# Replacements in a minibinder against a DUF721 domain

The surface this binder covers combines helices and loops near the target's N-terminus, rich in nonpolar side chains, with a neighboring patch of β-strands. The target is a DUF721 domain-containing protein from Thermodesulfobacterium, and the 74-residue minibinder meets it with its first two helices.

Target sequence: MFSFKEILKELNLPPEVKKSIIALELAQKNWEKVIHPDFFKKTKPYSFNHGTLVIEVPNHYYLQILSSQALEILERLESFAPSDLKPLFKNLKFIINPSLEKET

Starting binder: SERDEKLVKAFVKIASFIFRSFEHSGDVKEAAREFREAYSSVLSKLSGDDAEEAKKILEDERKKFYDKIRKELQ

Predicted structure:
């Protein structure tokens, strides 16, 4: 009986796929520590590929604010990265998902 | 088997990660290669008397994945 993480170790997956899963899970697990408390409830990491974390935000105001904080966000994300995977988080990309407006 | 069920569930999850990466990269060749390698890895580990049922689920997921790719490119 294997957990998802144990199954990932057993599979012969492409390295970028494994890295994407690890990076996204790290971001999701630590989201409250990465994003300022005023904003984390209506934002979430969406995908990861080749060093870029895609973040969903509810509107252009969130996009502008978080874009202005991109360096700090990247530094916090990278602080959670295993040393053997560094540098893991290289860039951010923001996409708007209006359904996040309803989060409280 | 419970093992085969967990392998299939893991594969569905992995396929979702690959598709979401494709949504924003646009790299069809990379997504297809990653999917094929993951598919083959899981397929090679399916065993037991219920492996044919698990293989059917994998084949269905393959159809879904490429249908989603096709729709995204339209």

All structures and binding effects described here come from computational prediction, not laboratory measurement. Each mutant is built on and compared with the template, the best design so far, and every replacement is in the binder.

## 1. A10V

A10, in helix 1, rests against target F4 and I7. In this binder, A10V is predicted to reduce binding sharply. No reliable complex emerges, and the likely reason is that branched valine needs more room than this spot offers.

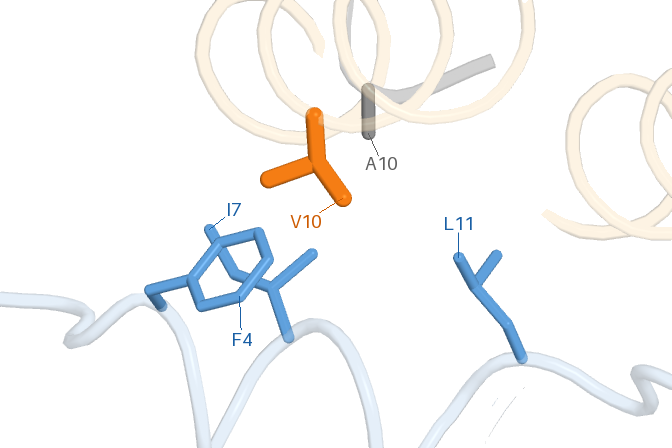
A10V near target F4, I7 and L11, with the old side chain gray, the new one orange and target residues blue. Only one of the repeated predictions is pictured each time, with dashes for its possible hydrogen bonds; the discussion ignores those that don't recur across predictions.

## 2. E34Q

E34, in helix 2, lies on target P14 and V17. Given E34Q, the mutant is expected to fall short of the template. Glutamine keeps only V17, while binder S21 loses its hold on target F48 and N49, and binder I14 trades target L13 for I21. Removing the charge is apparently not enough at this nonpolar spot.

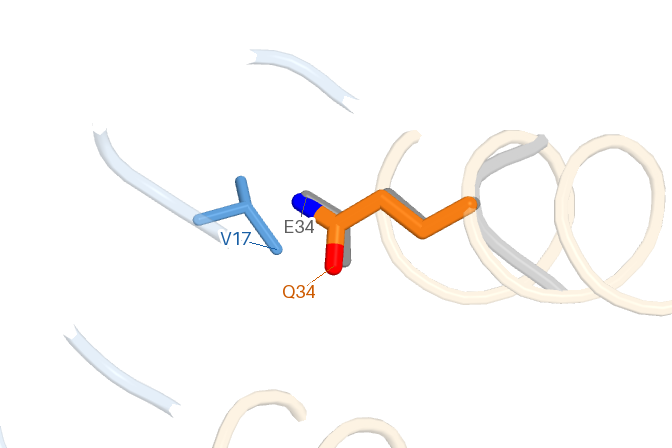
E34Q beside target V17, with the old binder superimposed on the new pose.

## 3. R20W+E37H

R20, in helix 1, lies against target Y46 and hydrogen-bonds to its backbone; E37, in helix 2, touches target P14. For binding, R20W+E37H is predicted to be very harmful. The mutant has no dependable pose. Tryptophan may be unable to reproduce the backbone bond, but either replacement could be responsible.

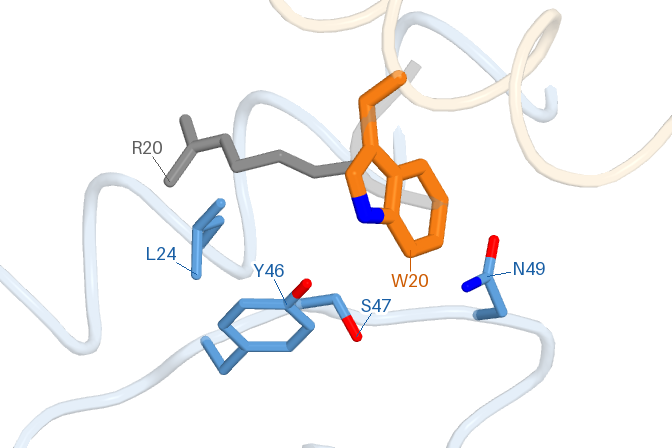
R20W with target L24, Y46, S47 and N49.

## 4. R33S

R33, in helix 2, only grazes target P14. The R33S mutant is predicted to bind far worse, with no convincing placement on the target. So small a contact does not explain this; arginine may instead support the binder's own helix or charge balance.

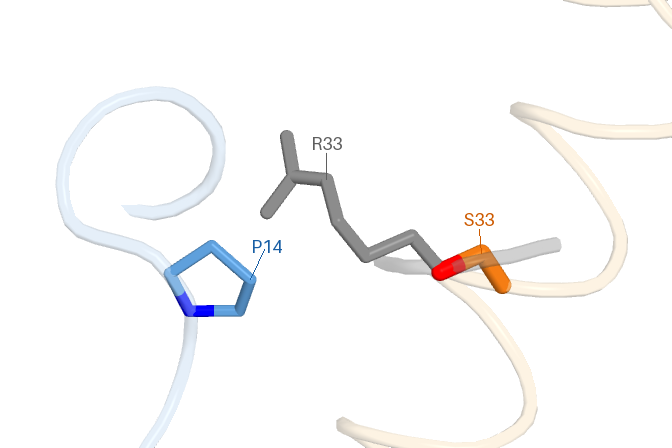
R33S near target P14.

## 5. I18T

I18, in helix 1, sits against target V17. I18T is predicted to weaken binding greatly, and the complex becomes uncertain. Threonine keeps the branching but is smaller and carries a hydroxyl, probably a poor match for nonpolar surroundings.

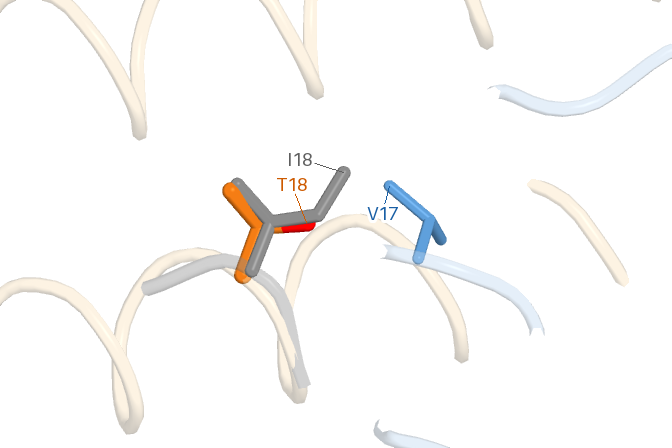
I18T beside target V17.

## 6. S41Y+V42I

In helix 2, S41 touches target N12 and hydrogen-bonds to its backbone, while V42 meets target L11. With S41Y+V42I, the mutant is expected to fall far below the template. No trustworthy pose results. Both replacements add bulk and may crowd the target loop, though their effects cannot be separated.

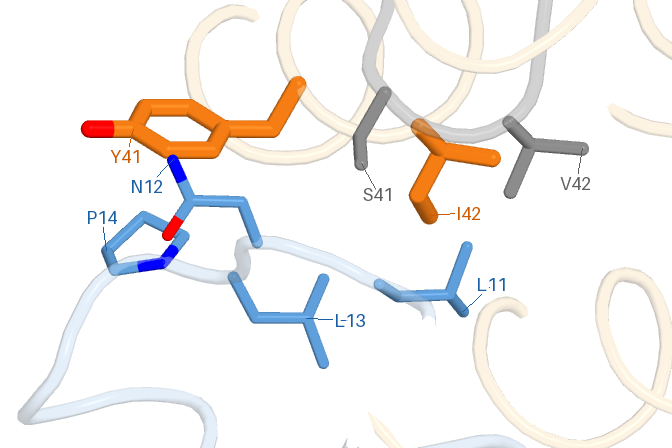
S41Y+V42I along target L11, N12, L13 and P14.

## 7. E23Y

E23, in helix 1, lies against target Y46 and hydrogen-bonds to it. E23Y is predicted to be detrimental to binding. The new ring hardly reaches Y46, and binder H24 slips from target Y46 and I95 toward K93. Losing the hydrogen bond without gaining ring packing is a plausible cause.

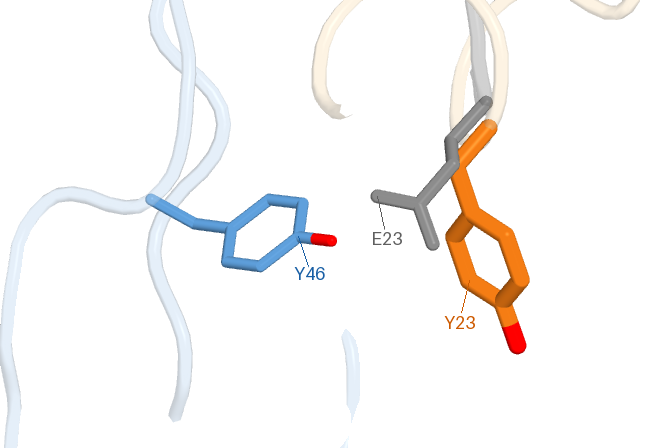
E23Y next to target Y46.

## 8. E34L

The template still has E34 over target P14 and V17. The E34L mutant is predicted to bind better and becomes the template. Leucine keeps both contacts, binder L7 reaches target I7, and binder K13 forms a salt bridge with target E25. Binder I14 and S21 shift just as they do with E34Q, so those shifts cannot explain the opposite outcomes. More likely, this patch prefers a nonpolar side chain to a long polar one.

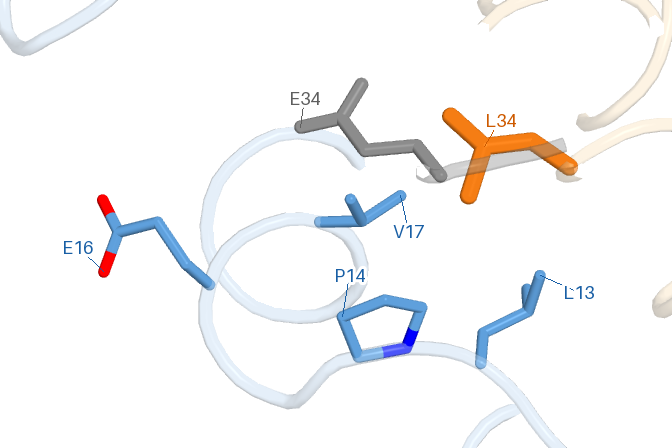
E34L among target L13, P14, E16 and V17.

## 9. E23Q+E37M

In the new template, E23 hydrogen-bonds to target Y46 and E37 to target N12. In this binder, E23Q+E37M is predicted to boost binding, and both replacements are carried forward. Q23 retains the bond and also packs against Y46. M37 spreads over target N12, L13 and P14, and binder I14 regains L13. Fuller packing or the loss of two negative charges may help, but neither replacement can be credited alone.

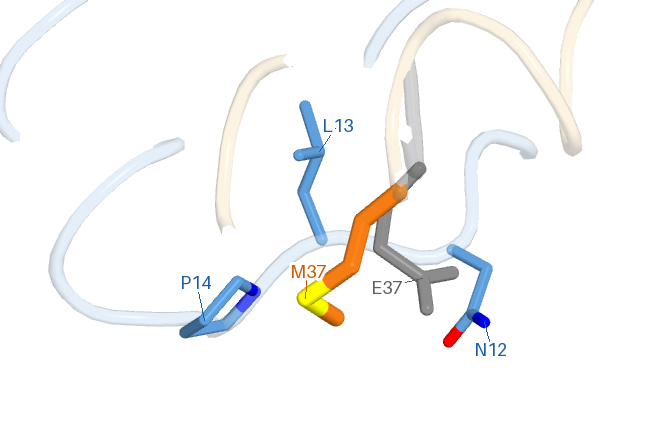
E37M over target N12, L13 and P14.

## 10. S21T

S21, in helix 1, now only brushes target F48 and N49. Given S21T, the mutant is expected to roughly equal the template, which keeps serine. Threonine makes the same faint contacts, so its extra methyl seems to find little to do.

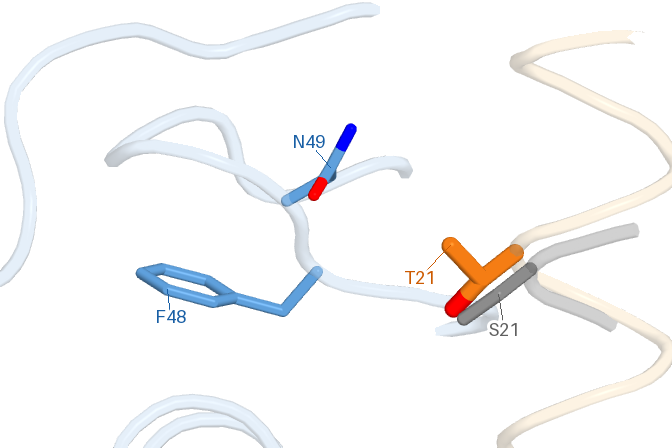
S21T near target F48 and N49.

## 11. I14M+R20Y

I14, in helix 1, nestles among target F4, L8, L13 and I21, while R20 bonds to the backbone of target Y46. For binding, I14M+R20Y is predicted to be severely damaging. No credible complex forms. Flexible methionine may fit the nonpolar cluster poorly, and tyrosine may forfeit the bond; this mutant cannot distinguish the two.

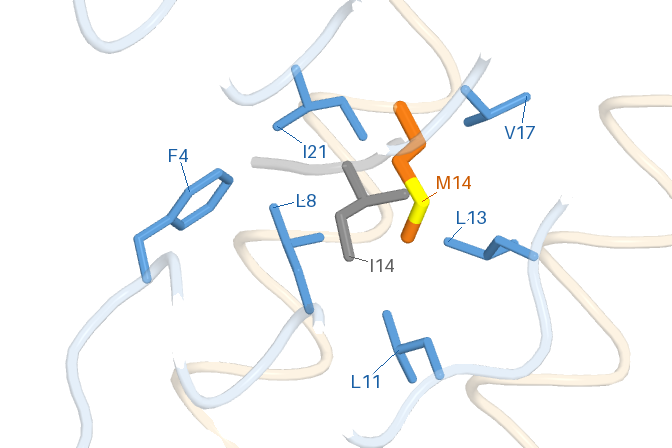
I14M among target F4, L8, L11, L13, V17 and I21.

## 12. M37Q

M37 covers target N12, L13 and P14. The M37Q mutant is predicted to bind about as well, and methionine stays. Glutamine gives up P14 but keeps the others and hydrogen-bonds to the N12 backbone. The exchange seems even, suggesting that a long neutral side chain can serve here whether polar or not.

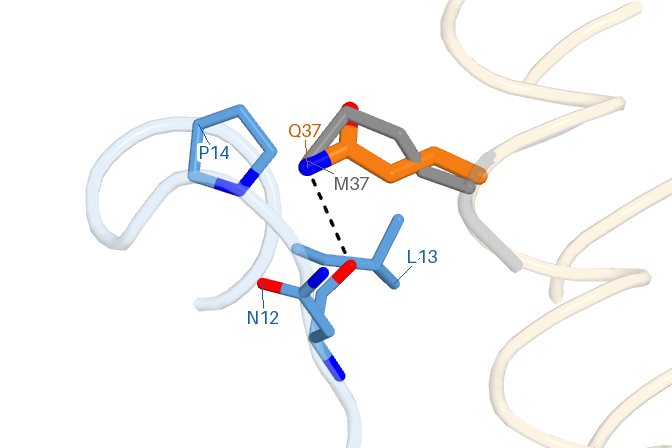
M37Q against target N12, L13 and P14.

## 13. R20S+A38N

R20 holds target Y46 through packing and its backbone bond; A38, in helix 2, lightly touches target L13. R20S+A38N is predicted to cut binding drastically, leaving no reliable pose. Serine is probably too short to reach Y46, and asparagine may crowd L13, so the blame cannot be assigned.

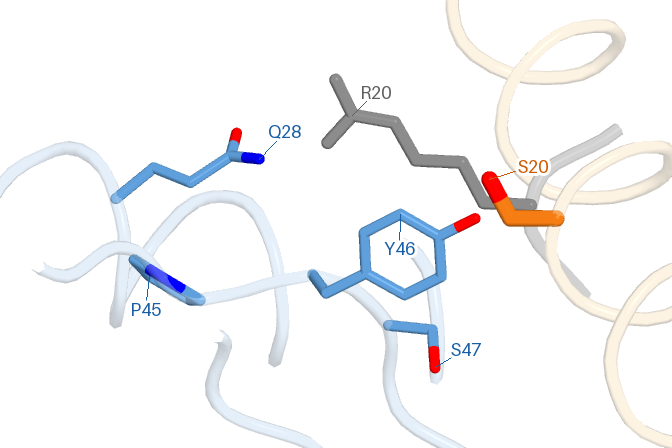
R20S with target Q28, P45, Y46 and S47.

## 14. F17M

F17, in helix 1, lies across target S20, I21 and L24. Given F17M, the mutant is expected to trail the template by a wide margin. Methionine keeps I21 and L24 but loses S20, and binder I14 parts from target F4. The broad, rigid ring probably fills this surface in a way a slender chain cannot.

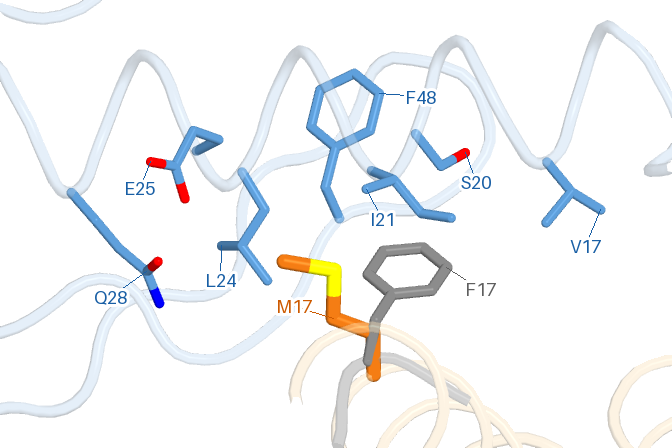
F17M amid target V17, S20, I21, L24, E25, Q28 and F48.

## 15. R20Y

R20, which touches target Y46 and bonds to its backbone, is here replaced alone. R20Y is predicted to be harmful to binding. Tyrosine still packs on Y46 but loses the hydrogen bond, the likely cost, and a new bond from binder K45 to the backbone of target E10 does not compensate. The drop is milder than with I14M+R20Y, implying that I14M adds harm in that pair.

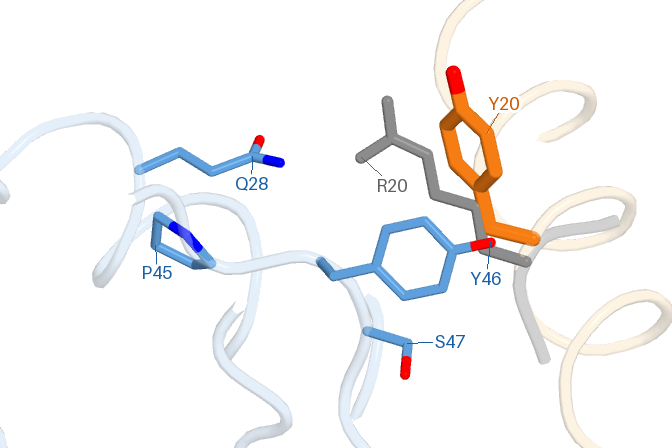
R20Y with target Q28, P45, Y46 and S47.

## 16. H24V

H24, in helix 1, contacts target N49 and K93 in this template. The H24V mutant is predicted to bind better and takes over as the template. Valine settles on target Y46 and V54 instead. A compact nonpolar group likely suits these strand residues better than a polar imidazole does.

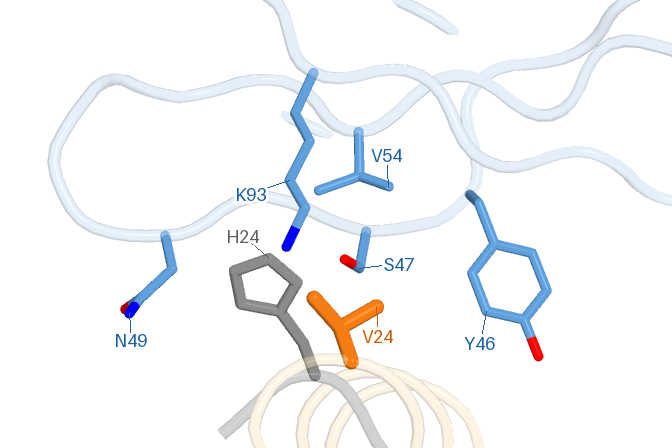
H24V near target Y46, S47, N49, V54 and K93.

## 17. K13R+Q23I

K13, in helix 1, lies on target F4 and forms a salt bridge with target E25, while Q23 hydrogen-bonds to target Y46. In this binder, K13R+Q23I is predicted to reduce binding. R13 preserves both interactions, but I23 makes no lasting contact and binder V24 loses target V54, although binder S21 and A38 gain contacts. The missing bond to Y46 is the likelier cause, echoing E23Y.

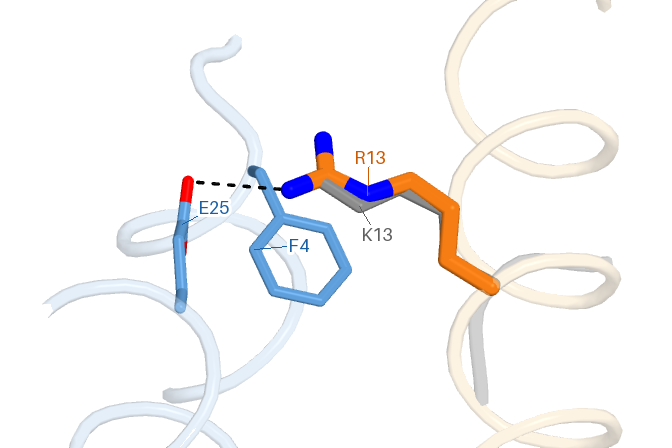
K13R between target F4 and E25.

## 18. K13R

K13, with its contacts to target F4 and E25, is now replaced alone. Given K13R, the mutant is expected to match the template, and lysine is retained. Arginine makes the same contacts, as suits another long, positive side chain. This points to Q23I as the source of the preceding loss.

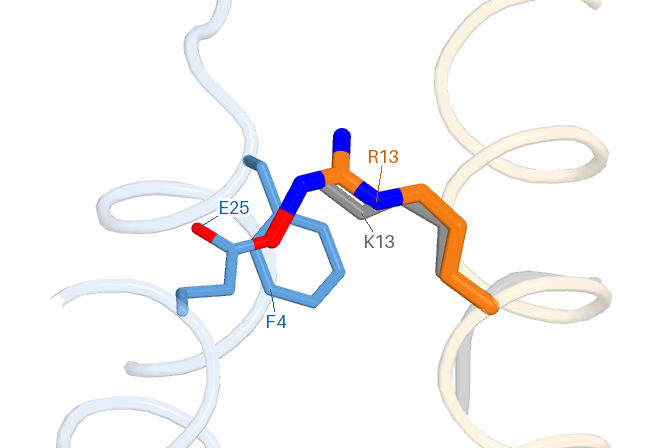
K13R with target F4 and E25.

## 19. L34T

L34 rests on target P14 and V17. For binding, L34T is predicted to be of little consequence, so leucine stays. Threonine keeps only V17, as glutamine does in E34Q, so losing P14 is not in itself a good explanation for that earlier decline. Threonine's methyl may offer V17 enough nonpolar surface, though the two mutants have different templates.

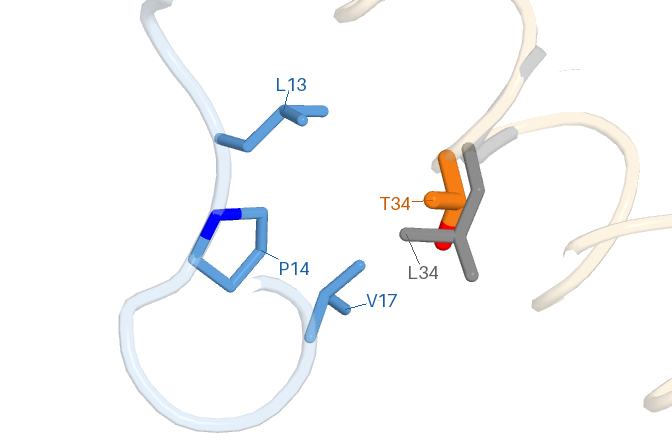
L34T near target L13, P14 and V17.

## What this target wants from a binder

The best design is mutant 16, carrying E23Q+H24V+E34L+M37 in place of the starting E23, H24, E34 and E37. It has a confidently modelled interface and is predicted to bind far better than the starting binder.

Final binder: SERDEKLVKAFVKIASFIFRSFQVSGDVKEAARLFRMAYSSVLSKLSGDDAEEAKKILEDERKKFYDKIRKELQ

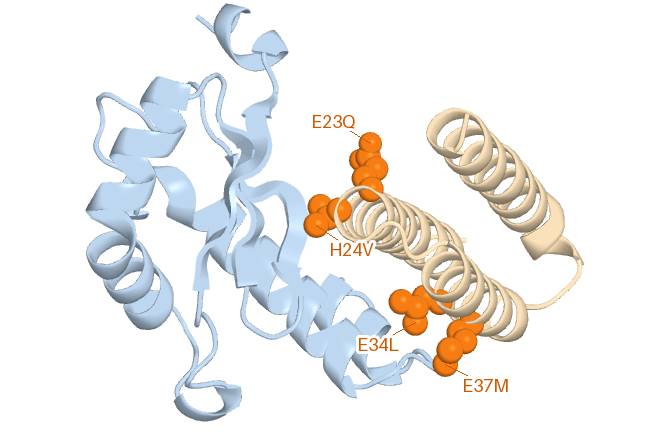
The final complex, with the target pale blue, the binder pale orange and side chains that differ from the start as orange spheres.

The predictions favor a closely fitted nonpolar face on binder helix 1: small A10 against target F4 and I7, I14 in the cluster around target L8 and L13, aromatic F17 on target I21 and L24, and nonpolar I18. Alongside, either lysine or arginine at binder position 13 can pair with target E25.

At target Y46, they favor hydrogen bonds from binder R20 to the backbone and from binder Q23, with compact V24 covering target Y46 and V54. Binder position 21 accepts serine or threonine.

On helix 2, they favor leucine or threonine at position 34 over target V17, and methionine or glutamine at 37 along target N12 and L13. Binder R33 is worth keeping despite its slight contact. So are A38, S41 and V42, though these are only tested in paired replacements.

The changes predicted to weaken binding, and so to avoid, are added bulk at binder position 10, loss of the ring at 17, a smaller polar residue at 18, glutamate or glutamine at 34, and side chains at 20 or 23 that give up the hydrogen bonds to target Y46.